Side-chain swaps in a minibinder against an EthD domain-containing protein

Target, from Pleosporomycetidae: MPQDTLRVIGFLKKHPDITHEEFYEHWEKKHAPLVVPWILKHGFISYMQIHTTPTSLLSLPGAVDADGCGQMEVKDWDMFMAAMQDPYYTEVIVPDEEKFIDRKTTEVLGLKTVGVQKNFIVNGKAVDAAE

Starting binder, 82 residues: MAFKTVDYKEFEEILERYQKIYGSEAIEKLMEQARFVHKVVSEDMSDKDMIPRSVFETLVDVYKEELPEEMLKELRELKEKS

Structure prediction before any mutation:
């Protein structure tokens, strides 16, 4: 397998009409199962959700004021773009996002990045030391 | 404009029939995901007996290497008439 992959990162704001508990429950229990088939179809390497906790925000000065962070690992940019052009994204994923994400505020937040992922420790072991 | 759709009742009938024949983990998982996605997307559809063609294609593609050839043929025929 190629060693270098891309990681796509986006920060989210909760829809204003729901509670944080409703946001995290929908994201994990309803949204993720809709996303996973699309992840698998396109061969994405990983998909994870980071649920922000109030304690972590209070303990980390300068932390991003976001309700969560979604991350995906892909082989390359062409793979990511193919997935974003799949009608499943616009027909299934986006409509569900509108139920629990404040898409306007999330867009204004503008905290997105894409970059080459470099791994140094995996499963508690140094990558270079392993081979 | 409305996107292309597939008859969910026909899709479900194929899944149930082949699950009864084969009893495979792959077919069982496909059935579970199909019911879940249909429940979610049908909330926003005018014809609740339909699913988006993209849903059908995505779900079948995920499991296709674990599905019987005869089942894949029927699924292809269902897609072609939609």
């Amino acid at each position: 397998m190629p060693q270098d992959t891309l990681r796509v990162i986006g920060f989210l704001k909760k829809h204003p009409d729901i509670t944080h508990e409703e946001f995290y429950e929908h994201w994990e229990k309803k949204h993720a199962p809709l996303v996973v088939p699309w992840i698998l179809k396109h061969g994405f390497i990983s998909y994870m959700q980071i649920h922000t906790t109030p304690t972590s925000l209070l303990s980390l000065p300068g932390a991003v004021d976001a309700d969560g962070c979604g991350q995906m690992e892909v082989k390359d940019w062409d793979m990511f773009m193919a997935a974003m052009q799949d009608p499943y994204y616009t027909e299934v994923i986006v409509p569900d996002e509108e139920k629990f994400i404040d898409r306007k505020t999330t867009e204004v937040l503008g905290l997105k990045t894409v970059g080459v992922q470099k791994n140094f420790i995996v499963n508690g072991k140094a990558v270079d030391a392993a081979e | 404009m409305a996107f292309k759709t597939v008859d969910y009742k026909e899709f479900e009938e194929i899944l149930e029939r082949y699950q009864k024949i084969y009893g495979s983990e792959a077919i069982e998982k496909l059935m579970e995901q199909a019911r879940f996605v249909h429940k979610v997307v049908s909330e926003d559809m005018s014809d609740k007996d339909m699913i988006p063609r993209s849903v059908f294609e995505t779900l079948v593609d995920v499991y296709k290497e674990e599905l019987p050839e005869e089942m894949l043929k029927e699924l292809r025929e269902l897609k072609e008439k939609s």

The site was mostly helical. One stretch of the target presented Pro33, Leu34, Pro37 and Leu40 between Lys30 and Lys41, and another supplied Pro87, Tyr88, Glu91, Val92 and Lys99. The binder met them with helices 2 and 3 and a loop residue, Phe3. All structures and changes in binding here were computed, not measured. Each variant was made from, and compared with, the best design so far, called the incumbent.

1. Asp44→Glu + Ser54→Trp + Leu59→Met greatly decreased the binder's predicted affinity. In the incumbent, Asp44 on helix 2 formed a salt bridge with target Lys99. On helix 3, Ser54 lay against target Pro87 and Tyr88 and hydrogen-bonded to Glu91, while Leu59 rested on target Pro37. The variant had no reliable placement. Tryptophan may have crowded the serine's space, but the swaps were not separated.

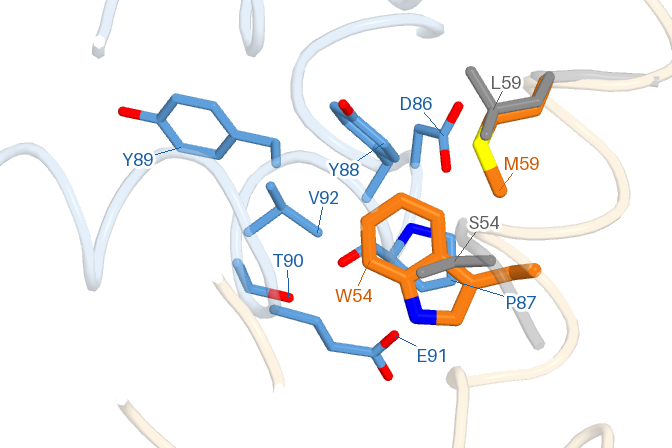
Ser54→Trp and Leu59→Met, laid onto the earlier pose near target Pro87, Tyr88 and Glu91, with old side chains gray, new ones orange and target residues blue. Here and below, any dashes link polar atoms that lie close in one sampled model; the text counts only contacts that most of the models share.

2. For the Ser42→Lys variant, the predicted strength of binding shrank. Neither side chain at this helix 2 position kept a steady contact with the target, so the contacts did not explain the loss.

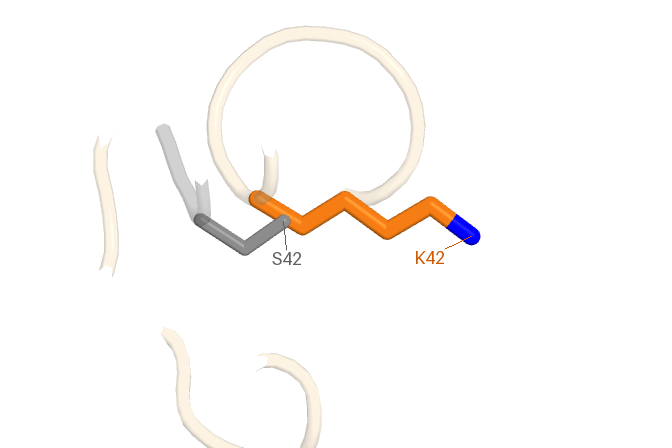
Ser42→Lys, with no target residue close enough to draw.

3. After Glu43→Trp, the binder likely bound much more loosely. The helix 2 glutamate had formed a salt bridge with target Lys99, whereas tryptophan simply lay against that lysine. A bulky, largely nonpolar ring may have been a poor fit at this charged spot.

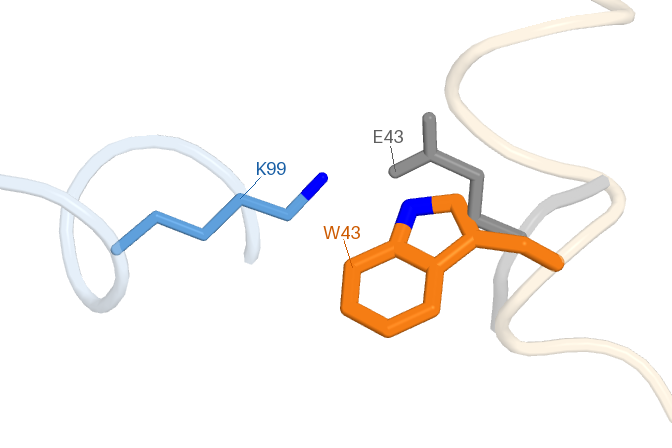
Glu43→Trp beside target Lys99.

4. The model suggested that Thr58→Phe left affinity far lower than before. Thr58, on helix 3, had nestled against target Pro37, Lys41 and Tyr88, spanning both stretches of the site. With phenylalanine the binder found no dependable pose, presumably because the space that held a threonine could not take a ring.

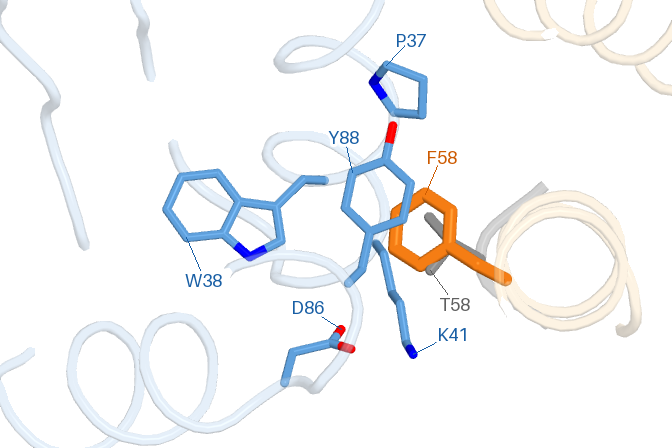
Thr58→Phe among target Pro37, Trp38, Lys41 and Tyr88.

5. Tried Phe36→Ala + Val37→Leu + Val41→Leu, all on helix 2; binding dropped sharply, per model. Phe36 had covered target Lys30, Pro33 and Leu34, none of which alanine held. Leu37 kept target Leu34 and added Pro37, while Leu41 exchanged target Val92 for Leu34. Binder Glu43 switched its salt bridge from target Lys99 to Lys30, binder Val40 also reached Lys30, and binder Ser54 left target Pro87. The helix seemed to have shifted, though no single swap could be blamed.

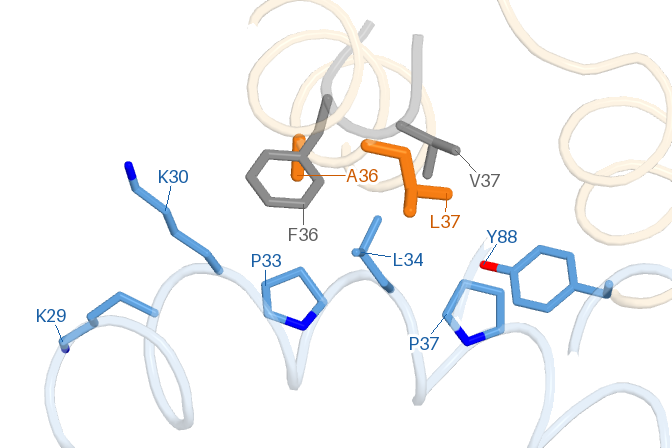
Val37→Leu and Phe36→Ala near target Lys30, Pro33, Leu34 and Pro37.

6. The Phe3→Gln change decreased the binder's predicted affinity. The loop phenylalanine had packed against target Glu91, which glutamine only grazed. The broad ring probably covered the glutamate's nonpolar stem better than a flexible polar chain could.

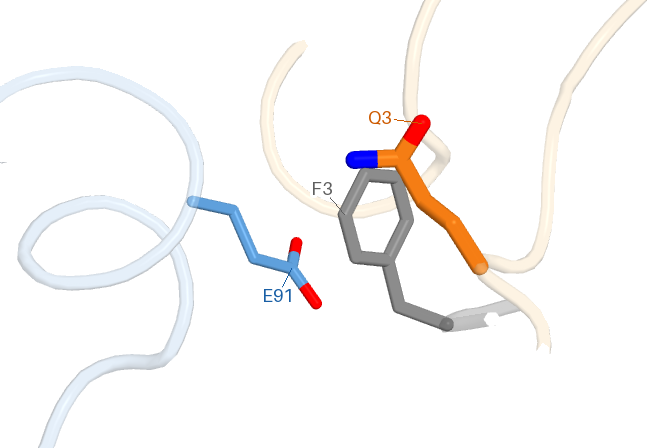
Phe3→Gln beside target Glu91.

7. For the Val41→Pro + Asp44→Phe + Leu59→Ala variant, computed binding strength shrank greatly. The original residues had engaged target Val92, Lys99 and Pro37, respectively, and the variant could not be placed with confidence. Proline could have distorted helix 2, phenylalanine could not form a salt bridge, and alanine offered little packing surface on helix 3. Any of these may have contributed.

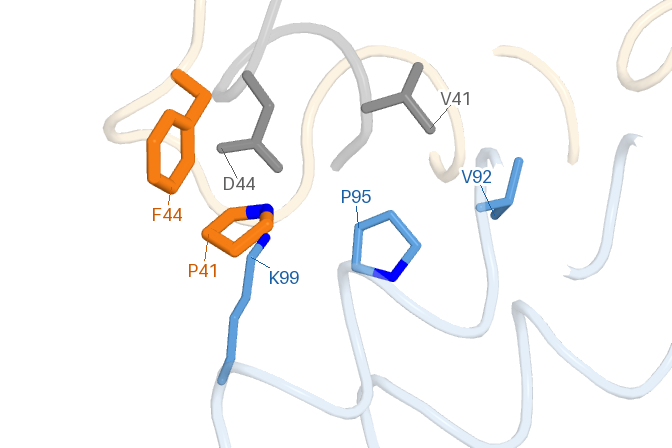
Asp44→Phe and Val41→Pro, laid onto the earlier pose near target Val92, Pro95 and Lys99.

8. After Gln33→His + Phe36→Leu + Val41→Phe, the binder likely bound far more loosely. On helix 2, Gln33 had only brushed target Pro37, and histidine packed on both that proline and target Val36. However, Leu36 kept just a light touch on target Pro33, and Phe41 moved from target Val92 to Leu34. Binder Val40 gained target Lys30 and binder Val55 gained target Val92, but binder Phe3, Val37 and Glu43 lost their partners. As in variant 5, a larger residue 41 accompanied a rearranged interface, without proof that it was the cause.

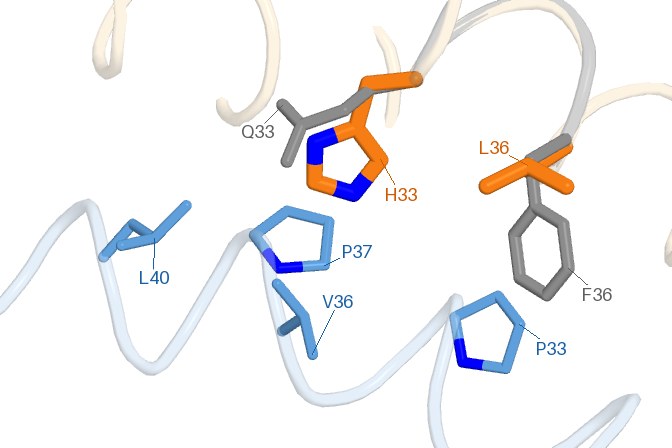
Phe36→Leu and Gln33→His near target Pro33, Val36, Pro37 and Leu40, with the old binder laid onto the new pose.

9. The model suggested that Gln33→Tyr + Val37→Ile + Glu57→Thr left affinity higher than before. On helix 2, Tyr33 packed against target Pro37, which glutamine had barely reached; aromatic faces often sit well on proline rings. Ile37 traded valine's packing on target Leu34 for light touches on Leu34, Pro37 and Tyr88. On helix 3, Thr57 grazed target Lys41, where glutamate had made no steady contact. Binder Thr58 gained a hydrogen bond to that lysine, while binder Phe36 lost target Lys30. Credit could not be divided, and all three swaps entered the new incumbent.

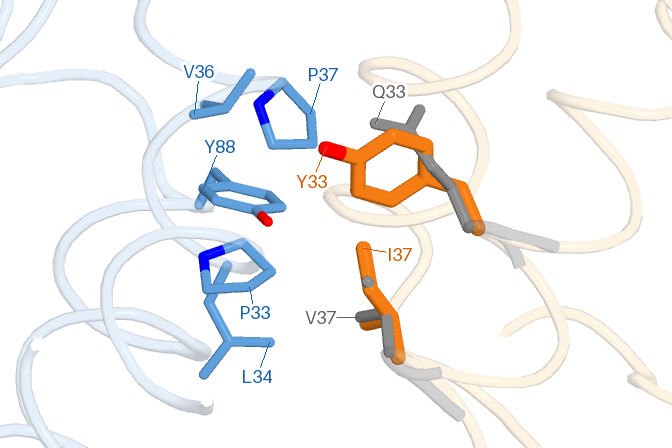
Val37→Ile and Gln33→Tyr near target Pro33, Leu34, Pro37 and Tyr88.

10. Tried Ile21→Lys; binding held about steady, per model. This helix 1 position made no lasting target contact with either side chain, which probably explained the tolerance of a new charge. The incumbent kept isoleucine.

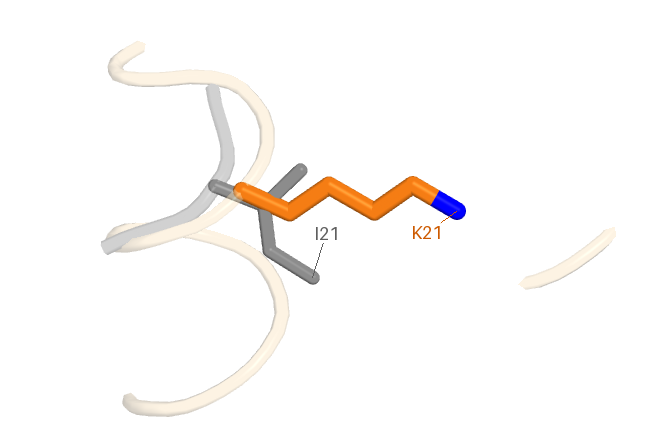
Ile21→Lys, with no target residue near enough to show.

11. Together, Ser54→Ala + Leu59→Val + Asp61→Asn on helix 3 greatly decreased predicted affinity. No trustworthy pose emerged. Alanine lacked the hydroxyl that had bonded to target Glu91, valine had less reach than the leucine on target Pro37, and asparagine removed a negative charge that had lightly touched target Lys41. These modest changes may have added up, but their shares were unknown.

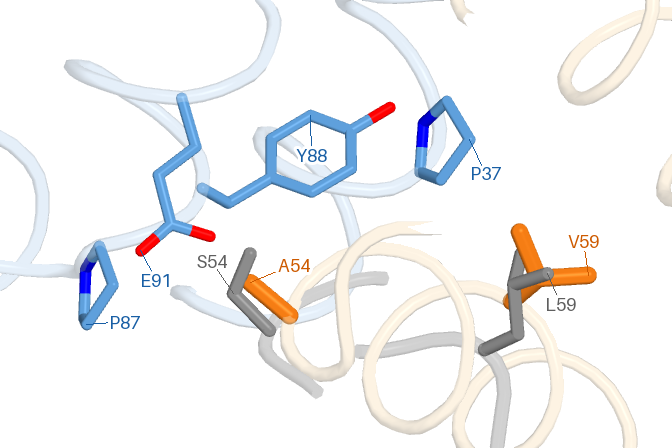
Ser54→Ala and Leu59→Val near target Pro37, Pro87, Tyr88 and Glu91.

12. For the Glu43→Lys variant, the predicted strength of binding persisted at about the same level. The salt bridge to target Lys99 disappeared, and the new lysine made no steady contact. That bridge therefore seemed dispensable, perhaps because binder Asp44 also paired with Lys99. It followed that tryptophan's cost in variant 3 probably came from the ring itself. The incumbent kept glutamate.

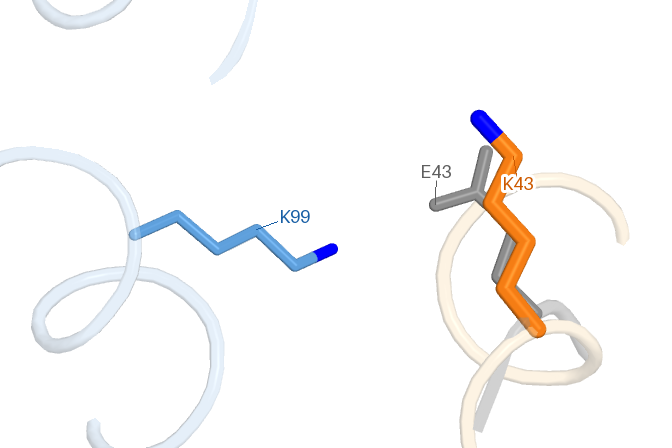
Glu43→Lys beside target Lys99.

13. After Phe3→His + Phe36→Leu + Val62→Ile, the binder likely bound much more loosely. In the loop, histidine only skimmed target Glu91, as glutamine had. On helix 2, leucine lost Phe36's hold on target Pro33 and Leu34. On helix 3, isoleucine kept Val62's contacts with target Pro37 and Leu40 but not Lys41. Packing thinned at every changed position, and the loss may have been cumulative.

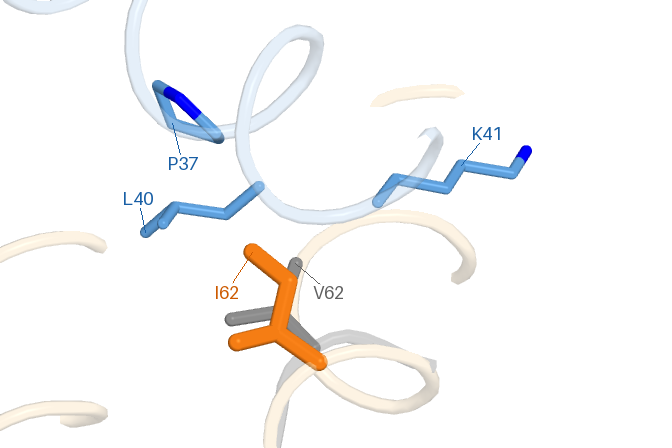
Val62→Ile against target Pro37, Leu40 and Lys41.

14. The model suggested that Glu43→Phe + Ser54→Lys + Thr58→Tyr left affinity far lower than before. The variant had no credible pose. It replaced a salt-bridge partner of target Lys99 and both small helix 3 residues that had packed on target Tyr88 and hydrogen-bonded to Glu91 and Lys41. Rings at binder positions 43 and 58 had each fared badly alone, so excess bulk was a plausible cause.

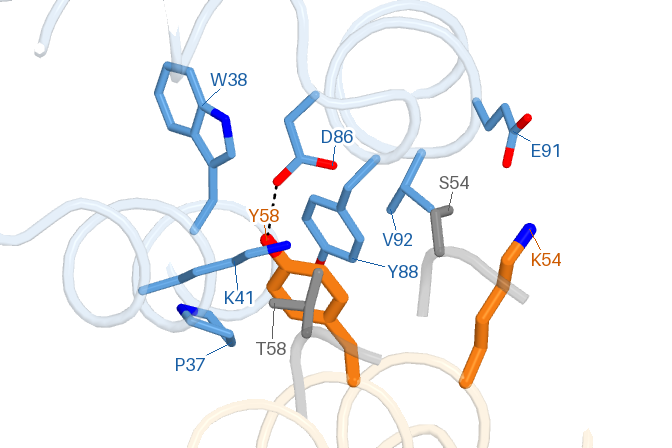
Thr58→Tyr and Ser54→Lys near target Pro37, Lys41, Tyr88 and Glu91.

15. Tried Phe36→Val; binding stayed roughly level, per model. Valine on helix 2 kept target Pro33 but gave up Leu34. Binder Tyr33 gained target Val36 and binder Val40 gained target Lys30, while binder Val41 left target Val92 and binder Thr58 lost its hydrogen bond. Gains and losses may have balanced. The ring was apparently not essential here, which cautioned against blaming its removal alone for variants 5, 8 and 13. The incumbent kept phenylalanine.

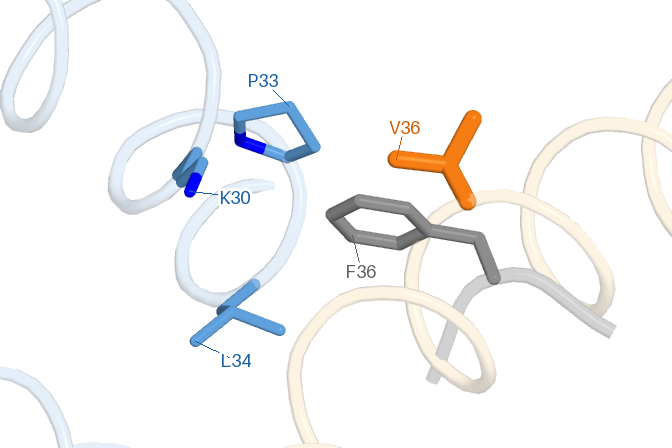
Phe36→Val near target Lys30, Pro33 and Leu34.

16. The Pro52→Lys + Ser54→Ala + Leu59→Ile change greatly decreased the binder's predicted affinity. Pro52, in strand 2, had brushed target Glu91, but a lysine there, although of complementary charge, came with no settled pose. As in variant 11, binder position 54 lost its hydroxyl and a β-branched residue replaced the leucine on target Pro37. Neither change was isolated.

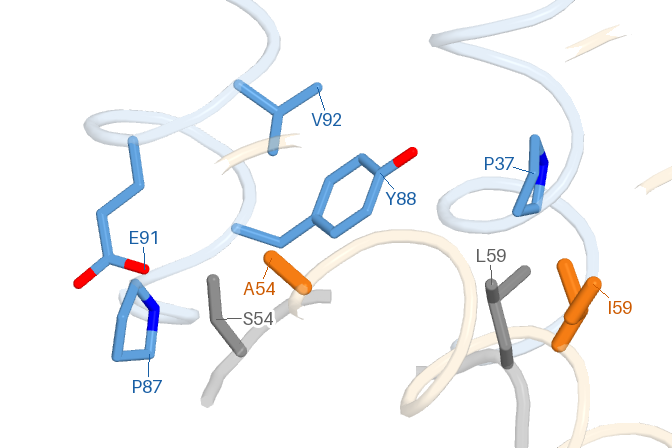
Ser54→Ala and Leu59→Ile near target Pro37, Pro87, Tyr88 and Glu91.

17. For the Leu59→Met variant, computed binding strength shrank. Methionine on helix 3 still packed on target Pro37, and binder Tyr33 even gained packing on target Pro33 and a hydrogen bond to its backbone. The contacts did not account for the decline, though leucine's shape may have fitted better than a flexible, unbranched chain.

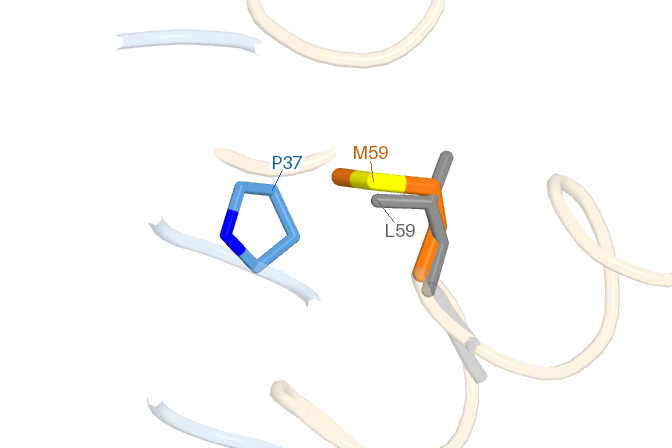
Leu59→Met against target Pro37.

18. After Ser54→Phe, the binder likely bound far more loosely. The ring on helix 3 packed against target Pro87, Tyr88 and Glu91, but the hydrogen bond to Glu91 was gone, as was binder Asp44's salt bridge to target Lys99. This isolated swap suggested that added nonpolar surface was no substitute for a small hydrogen-bond donor, in keeping with every other variant at this position.

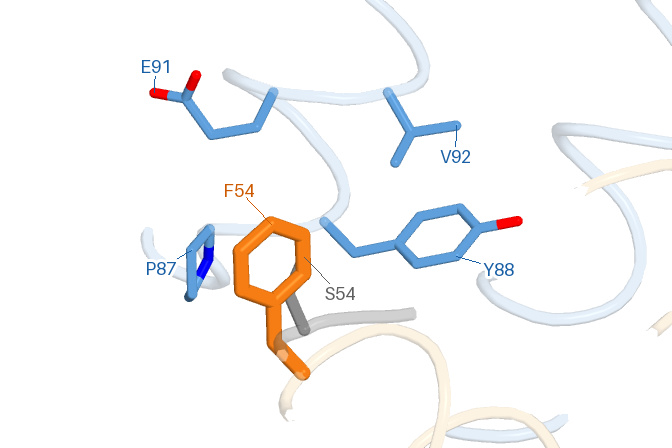
Ser54→Phe against target Pro87, Tyr88, Glu91 and Val92.

19. The model suggested that Val55→Ala left affinity higher than before. Alanine on helix 3 still packed on target Tyr88. Binder Tyr33 gained target Pro33 and binder Phe36 regained target Lys30, although binder Thr58 lost its hydrogen bond to target Lys41. The smaller side chain may have let the binder seat more comfortably, and alanine also favors helices more than valine does. This variant became the incumbent.

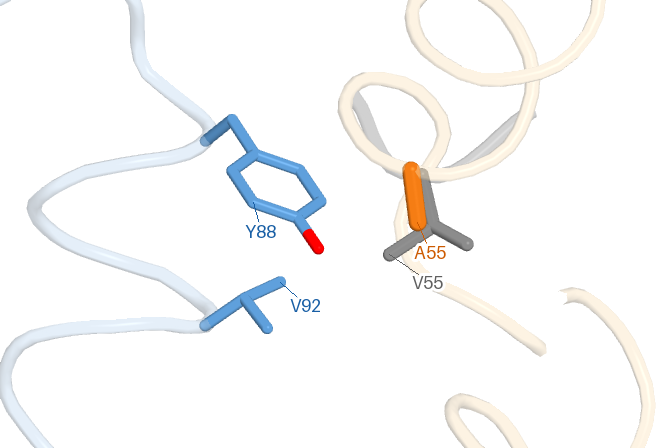
Val55→Ala near target Tyr88 and Val92.

The best design overall carried Gln33→Tyr + Val37→Ile + Val55→Ala + Glu57→Thr. It was predicted to bind far better than the starting binder, with a confidently modelled interface.

Final binder: MAFKTVDYKEFEEILERYQKIYGSEAIEKLMEYARFIHKVVSEDMSDKDMIPRSAFTTLVDVYKEELPEEMLKELRELKEKS

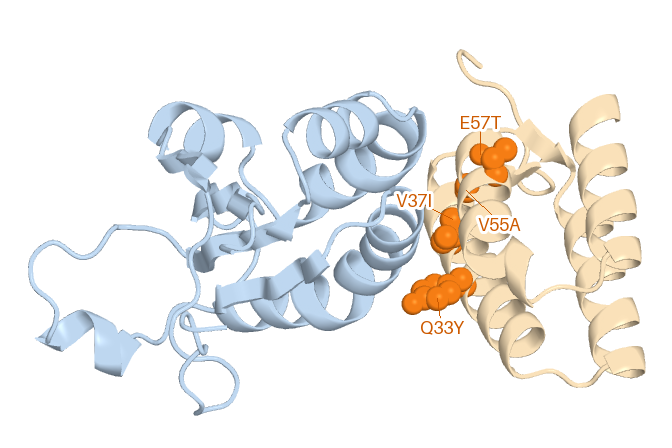
The whole final complex, with the target pale blue, the binder pale orange and side chains that differ from the start as orange spheres.

Taken together, the predictions favored small binder side chains facing target Tyr88: Ser54 with its hydrogen bond to target Glu91, Ala55, and Thr58. Around target Pro33, Leu34, Pro37 and Leu40, they favored nonpolar cover from binder Tyr33, Ile37, Val40, Leu59 and Val62, with phenylalanine or valine at binder position 36. Tyr33 and Ile37 were supported only as a set with Thr57.

The favored design also kept binder Phe3 on target Glu91, Val41 on target Val92, and the acids Asp44 and Asp61 at target Lys99 and Lys41, respectively. Of these, only Phe3 was tested alone. The salt bridge from binder Glu43 appeared optional.

The clearest things to avoid, by these predictions, were aromatic rings at binder positions 43, 54 and 58, followed by glutamine at 3, lysine at 42 and methionine at 59. Enlarging binder Val41 was suspect but never isolated. Where this target met helix 3, the predictions favored a close, compact fit over added bulk.